# Designing a minibinder against a Leptospira transcriptional regulator

An arginine stands beside a hydrophobic patch on this Leptospira transcriptional regulator, offering both a positive charge and a long aliphatic stem to a partner. The 71-residue minibinder examined here lays its first helix across that largely helical site. All structures and binding effects are computational predictions, not measurements.

Target: MKTQPRKKKESGTGVRERILDTATSLFYKQGFSSTGMRQIIQESNSVAASLYDHYPSKKELGLAYLARQEEKTLSDLQSLMDRYPDLGEFLRAWVILKEKQIRHGEFVGCPFAGFASQVMDSDPEYTEFLKDIVNKWIRMISDYLQKAIGSGQLKRNMDIQYVARRILMAYHGSITMWRMTQELRFIREMDDSLREIVEEYRIL

Starting binder: SPREKLRAMKKDINELHFEMELNDILRDNPDLSEEERAEAEAKLKKKLDKQNAKDEAQDEAEEAAEDEAAA

In silico complex, binder last:
């Protein structure tokens, strides 16, 4: 016999997360500049007082959005790196996963680049937050490359941070071209670009 | 074979994507009961099985087309 789920008094944490869920979807798909607090209140089934108790301003909600997108992006990348310690397999898997996310409508572009484009120089706190995200991303790729050197996949004499930056730039270049054209060949060609960046450092 | 390696990788990535989706749900809904967590996982496992079947059918169709063109 199927039972109805019990109606649950929503906790303060539950309301806060529902608001952030709604804001995240709207900021990512509709745009940060195009989304007002009124729409978030309405679509999260909340009231203004409750929203402002958790997020006193659109700026604080915007920073919470960036933090959530950062956690998801870097956690997903780390999971992929953990699953594929072989460099060639990791790079190929990254491209395959990205194409899958695009085809399913889960990925519509880099949330950080999109946010940066909309806010420009409006607030230095946004700039500092985005800079930190990019630095963490580069550090994560650098750590992976260091492990690949330690396991004999890459030559010891390479500028790890420079190569990590090149990888991240190629990733974003392909995504940007796909975003502008809607042509998946730019995502598929990312595989070639990433392999070419690391090829001169490969052992074997 | 390269076909077999790619198919295996696609399947493995579908499984990883399932794990990522489940992690997202649990992170975004920390108050879920154990029963609610199990229901979410079961729903995602059905989605995973459906995606694997879809990928396999598509791979078989592409393989048949390539074999026909080579003949």
């Amino acid at each position: 016999m199927k039972t109805q789920p019990r109606k649950k008094k929503e906790s303060g944490t539950g309301v806060r997360e529902r608001i952030l869920d709604t804001a995240t979807s709207l900021f990512y798909k509709q745009g940060f500049s195009s989304t007002g607090m009124r729409q978030i209140i309405q679509e999260s089934n909340s009231v203004a007082a409750s929203l402002y108790d958790h997020y006193p301003s659109k700026k604080e909600l915007g920073l919470a959005y960036l933090a959530r997108q950062e956690e998801k992006t870097l956690s997903d990348l780390q999971s992929l790196m953990d699953r594929y310690p072989d460099l060639g397999e990791f790079l190929r898997a990254w491209v395959i996963l990205k194409e899958k996310q695009i085809r399913h409508g889960e990925f519509v572009g880099c949330p950080f680049a999109g946010f940066a484009s909309q806010v420009m120089d409006s607030d230095p706190e946004y700039t500092e937050f985005l800079k930190d995200i990019v630095n963490k991303w580069i550090r994560m790729i650098s750590d992976y490359l260091q492990k690949a050197i330690g396991s004999g996949q890459l030559k010891r004499n390479m500028d790890i941070q420079y190569v990590a930056r090149r990888i991240l730039m190629a990733y974003h270049g392909s995504i940007t071209m796909w975003r502008m054209t809607q042509e998946l060949r730019f995502i598929r060609e990312m595989d070639d670009s990433l392999r070419e960046i690391v090829e001169e450092y490969r052992i074997l | 074979s390269p076909r077999e390696k790619l198919r295996a990788m696609k399947k493995d990535i579908n499984e990883l994507h399932f794990e990522m989706e489940l992690n997202d749900i649990l992170r975004d809904n920390p108050d879920l009961s154990e029963e609610e967590r199990a229901e979410a996982e079961a729903k995602l496992k059905k989605k995973l099985d459906k995606q694997n079947a879809k990928d396999e059918a598509q791979d078989e169709a592409e393989e048949a087309a390539e074999d026909e063109a080579a003949a």

At the outset, binder M9, I13, L16 and M20 cover a patch formed by target L80, Y84, A93, I96 and L97. Binder D12, E15 and E19 pair with the arginine, target R83. Each variant is built on and compared with the template, the best design up to that point.

## 1. Position 15

Changing E to K at position 15 leaves predicted binding essentially unchanged, and the template stays. A salt bridge to target R83 gives way to two neighboring positive charges. That this costs so little suggests the bridge is dispensable, perhaps because binder D12 and E19 also serve that arginine.

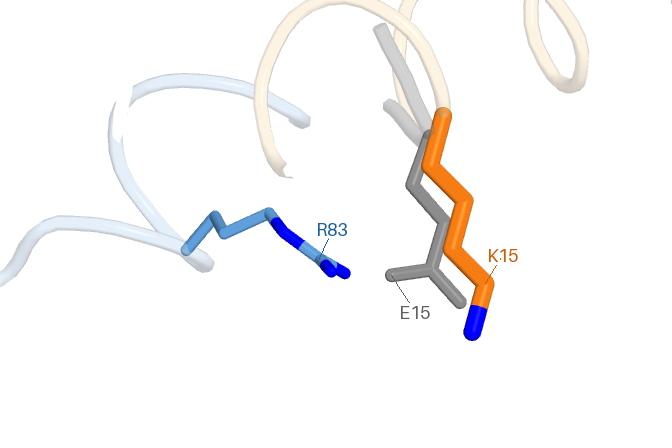
E to K at position 15 beside target R83, with the old side chain gray, the new one orange and target residues blue. These views use one predicted model apiece and draw its polar contacts as dashes; a bond that most other predictions lack is treated as absent in the text.

## 2. Positions 14 and 23

With N to T at position 14 and N to H at position 23, the variant ranks lower and is dropped. Threonine preserves the hydrogen bond to target K100, while histidine loses a marginal touch on target S75. Elsewhere, binder D55 gains a salt bridge to K100, but binder H17 and R27 stop resting against target K100 and E71, respectively. Neither change can be singled out.

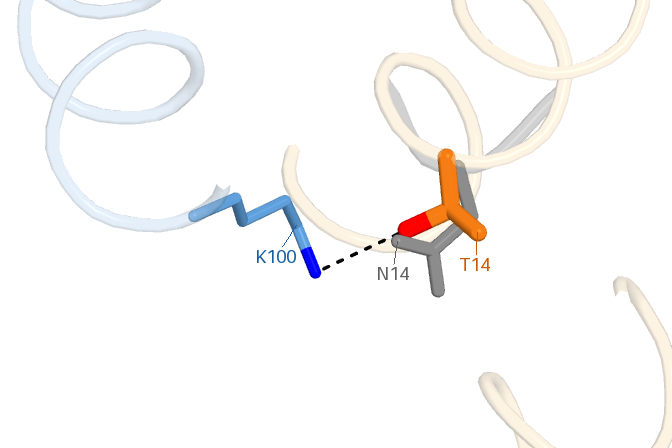
N to T at position 14, shown with target K100.

## 3. Position 13

I to V at position 13 ranks about level with the template and is not kept. Valine, one carbon smaller, no longer reaches target Y84 but still sits against A93, I96 and L97. The smaller branched side chain appears sufficient for this part of the patch.

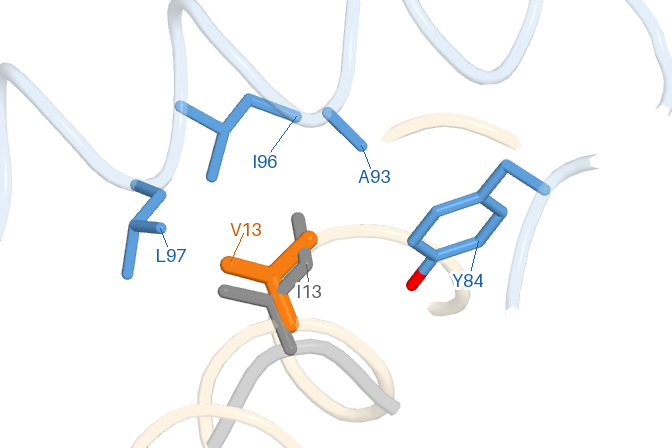
I to V at position 13 among target Y84, A93, I96 and L97.

## 4. Position 51

Q to E at position 51 is predicted to improve binding, and this variant becomes the template. On the binder's second helix, glutamine donates or accepts a hydrogen bond with target H104. Glutamate keeps a hydrogen bond there, lies against the histidine and adds a salt bridge to target K100. A negative charge on a side chain of nearly the same shape plausibly suits this basic edge of the site.

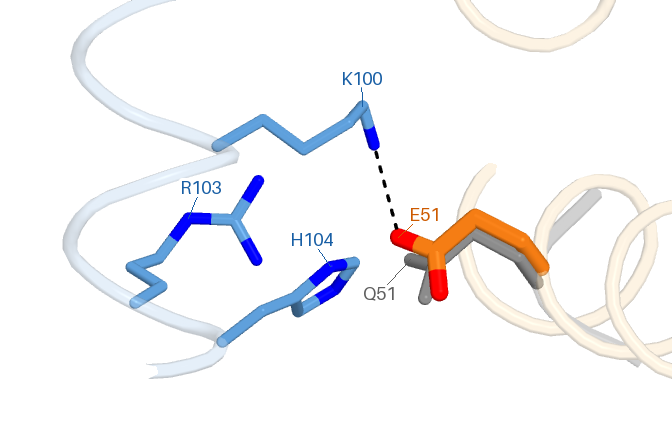
Q to E at position 51 with target K100, R103 and H104.

## 5. Position 20

M to I at position 20 underperforms in silico, so methionine stays. Both residues contact target D76 and L97, and binder H17 even gains contacts with target H104 and E106. The contacts do not explain the loss, though a flexible, unbranched chain may fit here more comfortably.

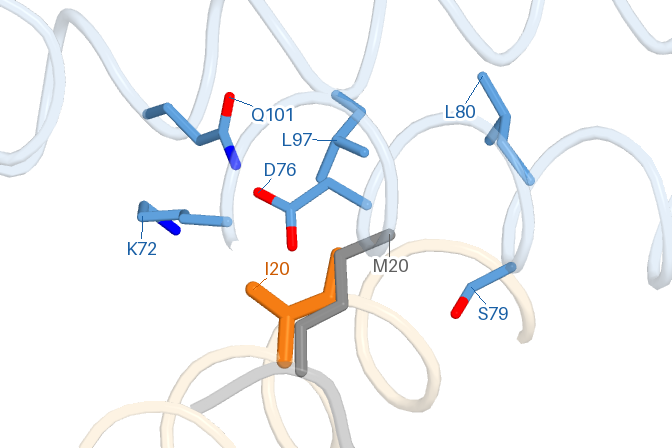
M to I at position 20 near target K72, D76, S79, L80, L97 and Q101.

## 6. Positions 19 and 20

Predicted binding is reduced by E to W at position 19 together with M to I at position 20, and both are discarded. Tryptophan gives up the salt bridge to target R83 and finds no lasting partner. Isoleucine now reaches target D76 but not L97. Since the isoleucine already ranks lower alone, the tryptophan's share is unclear.

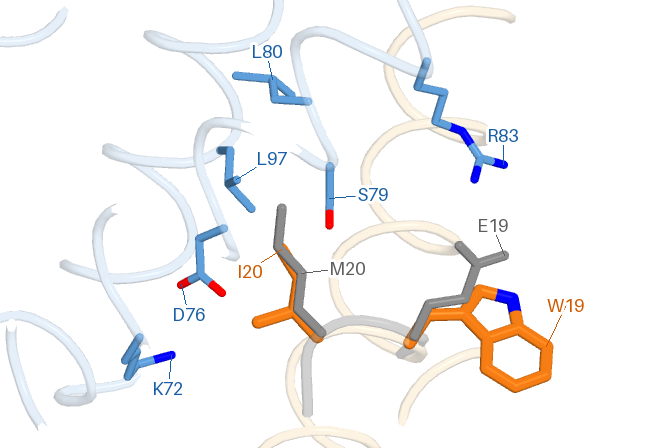
E to W at position 19 and M to I at position 20, with target K72, D76, S79, L80, R83 and L97.

## 7. Position 24

D to Y at position 24 makes little difference to the ranking, and the template is retained. Aspartate forms a salt bridge with target K72 but also lies near the negative target D76, whereas tyrosine engages neither. Losing an attraction and a repulsion together may roughly cancel out.

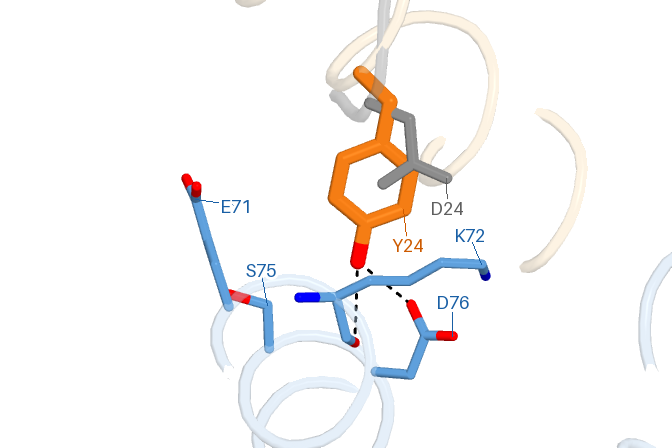
D to Y at position 24 near target E71, K72, S75 and D76.

## 8. Positions 13 and 16

The variant with I to V at position 13 and L to F at position 16 ranks higher, and both changes carry forward. Phenylalanine keeps leucine's contacts with target S79, L80 and R83 and extends to L97. Valine again lets go of target Y84, which binder D12 now leans against as the binder settles into a different placement. Because valine alone is neutral in variant 3, the likely source of the gain is the ring filling more of the hydrophobic patch.

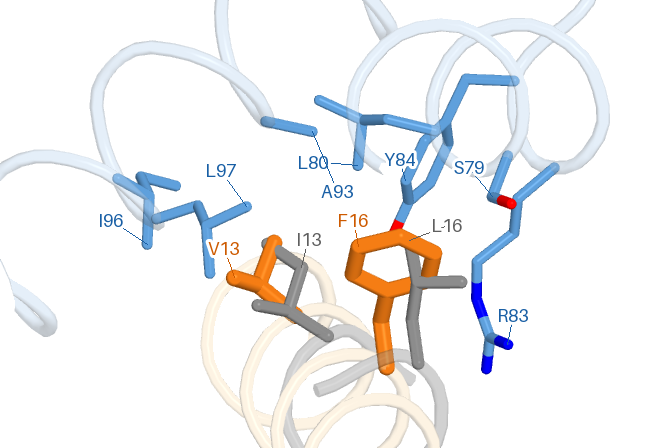
I to V at position 13 and L to F at position 16, with target S79, L80, R83, Y84, A93, I96 and L97.

## 9. Positions 17 and 19

H to T at position 17 with E to G at position 19 ranks worse and is set aside. Threonine loses the hydrogen bond to target E106 and only grazes L97, while glycine removes the salt bridge to target R83. Binder F16 and M20 also lose touch with L97. Thinner coverage of that leucine, the missing charge and glycine's poor helix propensity could all contribute.

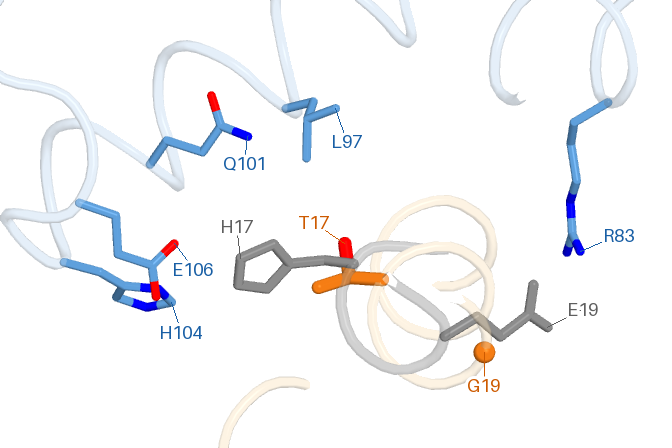
H to T at position 17 and E to G at position 19, with target R83, L97, Q101, H104 and E106.

## 10. Positions 16 and 32

F to V at position 16 and L to N at position 32 sharply reduce predicted binding, so neither is kept. Valine retains contact with target R83 but falls short of S79, L80 and L97. Binder position 32, in a loop, has no persistent contact with the target in either form. The missing ring is the likelier cause, although an effect on the binder's fold cannot be excluded.

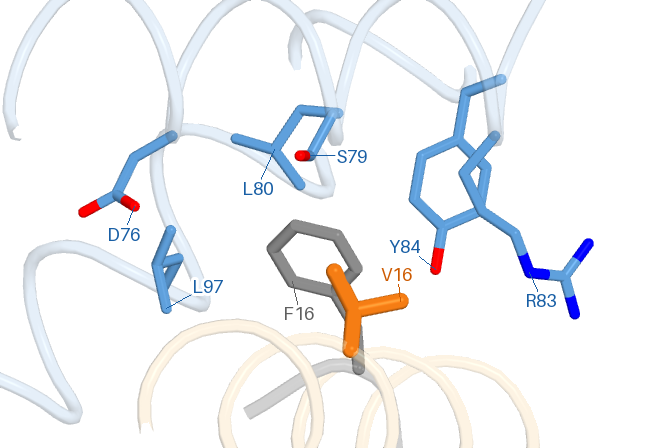
F to V at position 16 with target D76, S79, L80, R83, Y84 and L97.

## 11. Positions 9 and 54

M to L at position 9 plus K to Y at position 54 outperforms the template in silico and replaces it. Leucine keeps target Y84, R92 and I96 while releasing E89 and A93. On the second helix, a lysine close to the positive target R103 becomes a tyrosine resting against it. Binder V13 also gains contact and a backbone hydrogen bond with target Y84, and binder K47 meets target H104. Relief of charge repulsion is an attractive explanation, but the changes are not tested separately.

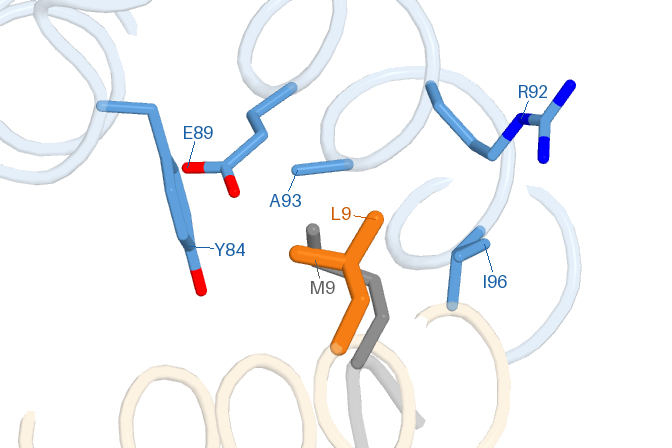
M to L at position 9 among target Y84, E89, R92, A93 and I96.

## 12. Position 16

F to T at position 16 is predicted to impair binding, and phenylalanine stays. Threonine hydrogen-bonds to target Y84 but abandons the ring's contacts with S79, L80, R83 and L97. Binder M20 picks up target L80, and binder R27 pairs with target E71, yet these gains apparently cannot replace a large nonpolar side chain.

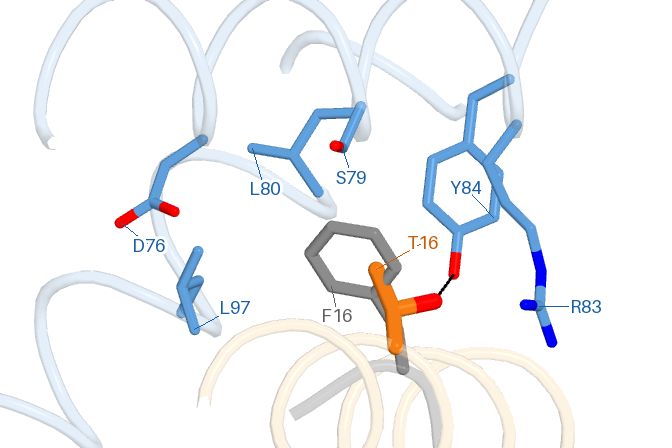
F to T at position 16 with target D76, S79, L80, R83, Y84 and L97.

## 13. Positions 12 and 17

Predicted binding is about the same with D to G at position 12 and H to M at position 17, so the template stands. Glycine trades a salt bridge to target R83 and contacts with Y84 for a backbone hydrogen bond to R83. Binder E15 forms a bridge to that arginine, possibly compensating. Methionine loses the hydrogen bond to target E106 but lies along both L97 and K100.

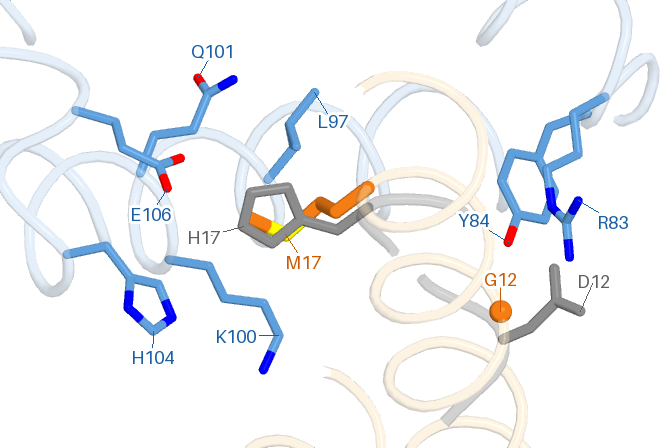
D to G at position 12 and H to M at position 17, with target R83, Y84, L97, K100, Q101, H104 and E106.

## 14. Positions 13 and 19

Combining V to L at position 13 with E to D at position 19 gives a lower rank, and neither carries forward. Leucine keeps the same partners as valine, but binder L9, N14 and F16 lose close packing with target I96, K100 and L97, respectively. The shorter aspartate only brushes target R83. Either a poorer fit of leucine or the lost salt bridge could be responsible.

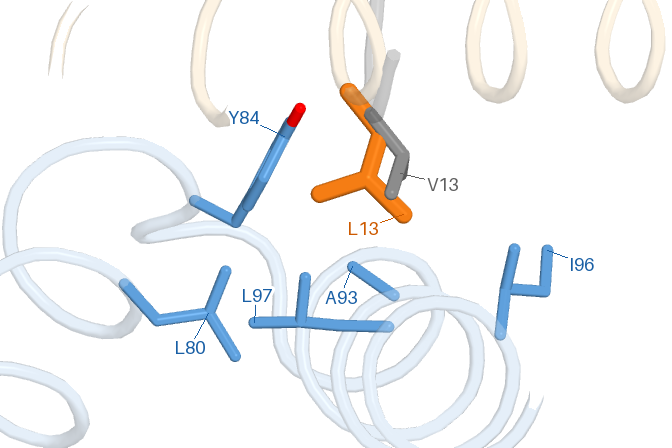
V to L at position 13 with target L80, Y84, A93, I96 and L97.

## 15. Positions 12 and 16

D to E at position 12 with F to Q at position 16 ranks far lower and is rejected. Glutamate makes only glancing contact with target R83 and Y84. Glutamine replaces the ring's broad packing with a hydrogen bond to the backbone of target S79. Binder V13 also loses Y84, and binder E19 its bridge to R83. A polar residue at position 16 probably disrupts the center of the interface, though the glutamate may add to the damage.

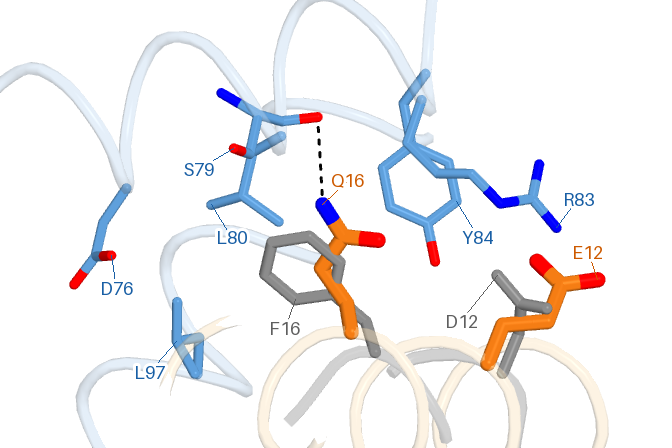
D to E at position 12 and F to Q at position 16, with target D76, S79, L80, R83, Y84 and L97.

## 16. Position 17

On its own, H to M at position 17 leaves the ranking about where it is, and histidine is retained. As in variant 13, methionine exchanges the hydrogen bond to target E106 for contact with K100 while keeping L97. That hydrogen bond therefore seems replaceable by nonpolar contact.

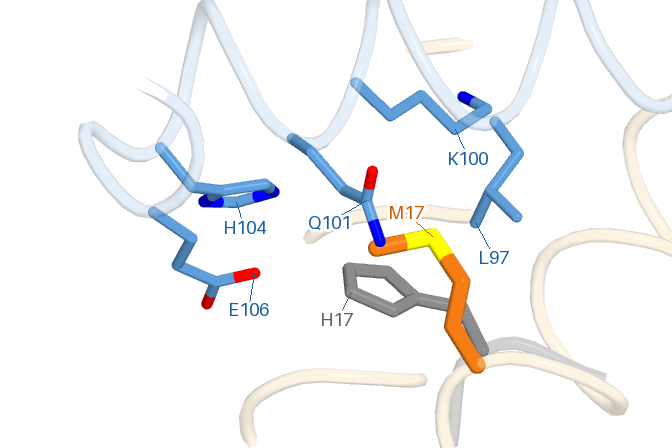
H to M at position 17 with target L97, K100, Q101, H104 and E106.

## The final design and what the target favors

The best design is variant 11, which ranks far above the start and has a confidently predicted interface. It carries M to L at position 9, I to V at 13, L to F at 16, Q to E at 51 and K to Y at 54.

Final binder: SPREKLRALKKDVNEFHFEMELNDILRDNPDLSEEERAEAEAKLKKKLDKENAYDEAQDEAEEAAEDEAAA

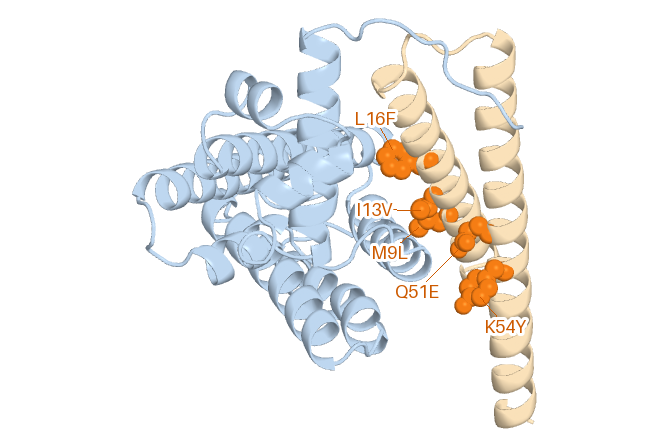
The final complex, with the target pale blue, the binder pale orange and side chains that differ from the start as orange spheres.

The predictions favor a hydrophobic face on the binder's first helix, centered on a large side chain at position 16. Phenylalanine there spans target S79, L80, R83 and L97, and every variant with a small or polar replacement ranks lower. Around it, they favor valine or isoleucine at 13, methionine over isoleucine at 20, and histidine or methionine at 17 to cover target L97. Leucine at 9 serves target Y84, R92 and I96, though its own contribution is unresolved.

On the second helix, the predictions favor glutamate at 51 facing target K100, R103 and H104. Tyrosine at 54 appears preferable to a lysine beside R103, with the same caveat as position 9. Glutamate at 19 is worth keeping for target R83, since every variant replacing it ranks lower, albeit always alongside another change. The charges at 15 and 24 appear more forgiving. The main thing to avoid is trading coverage of the hydrophobic patch for an isolated hydrogen bond.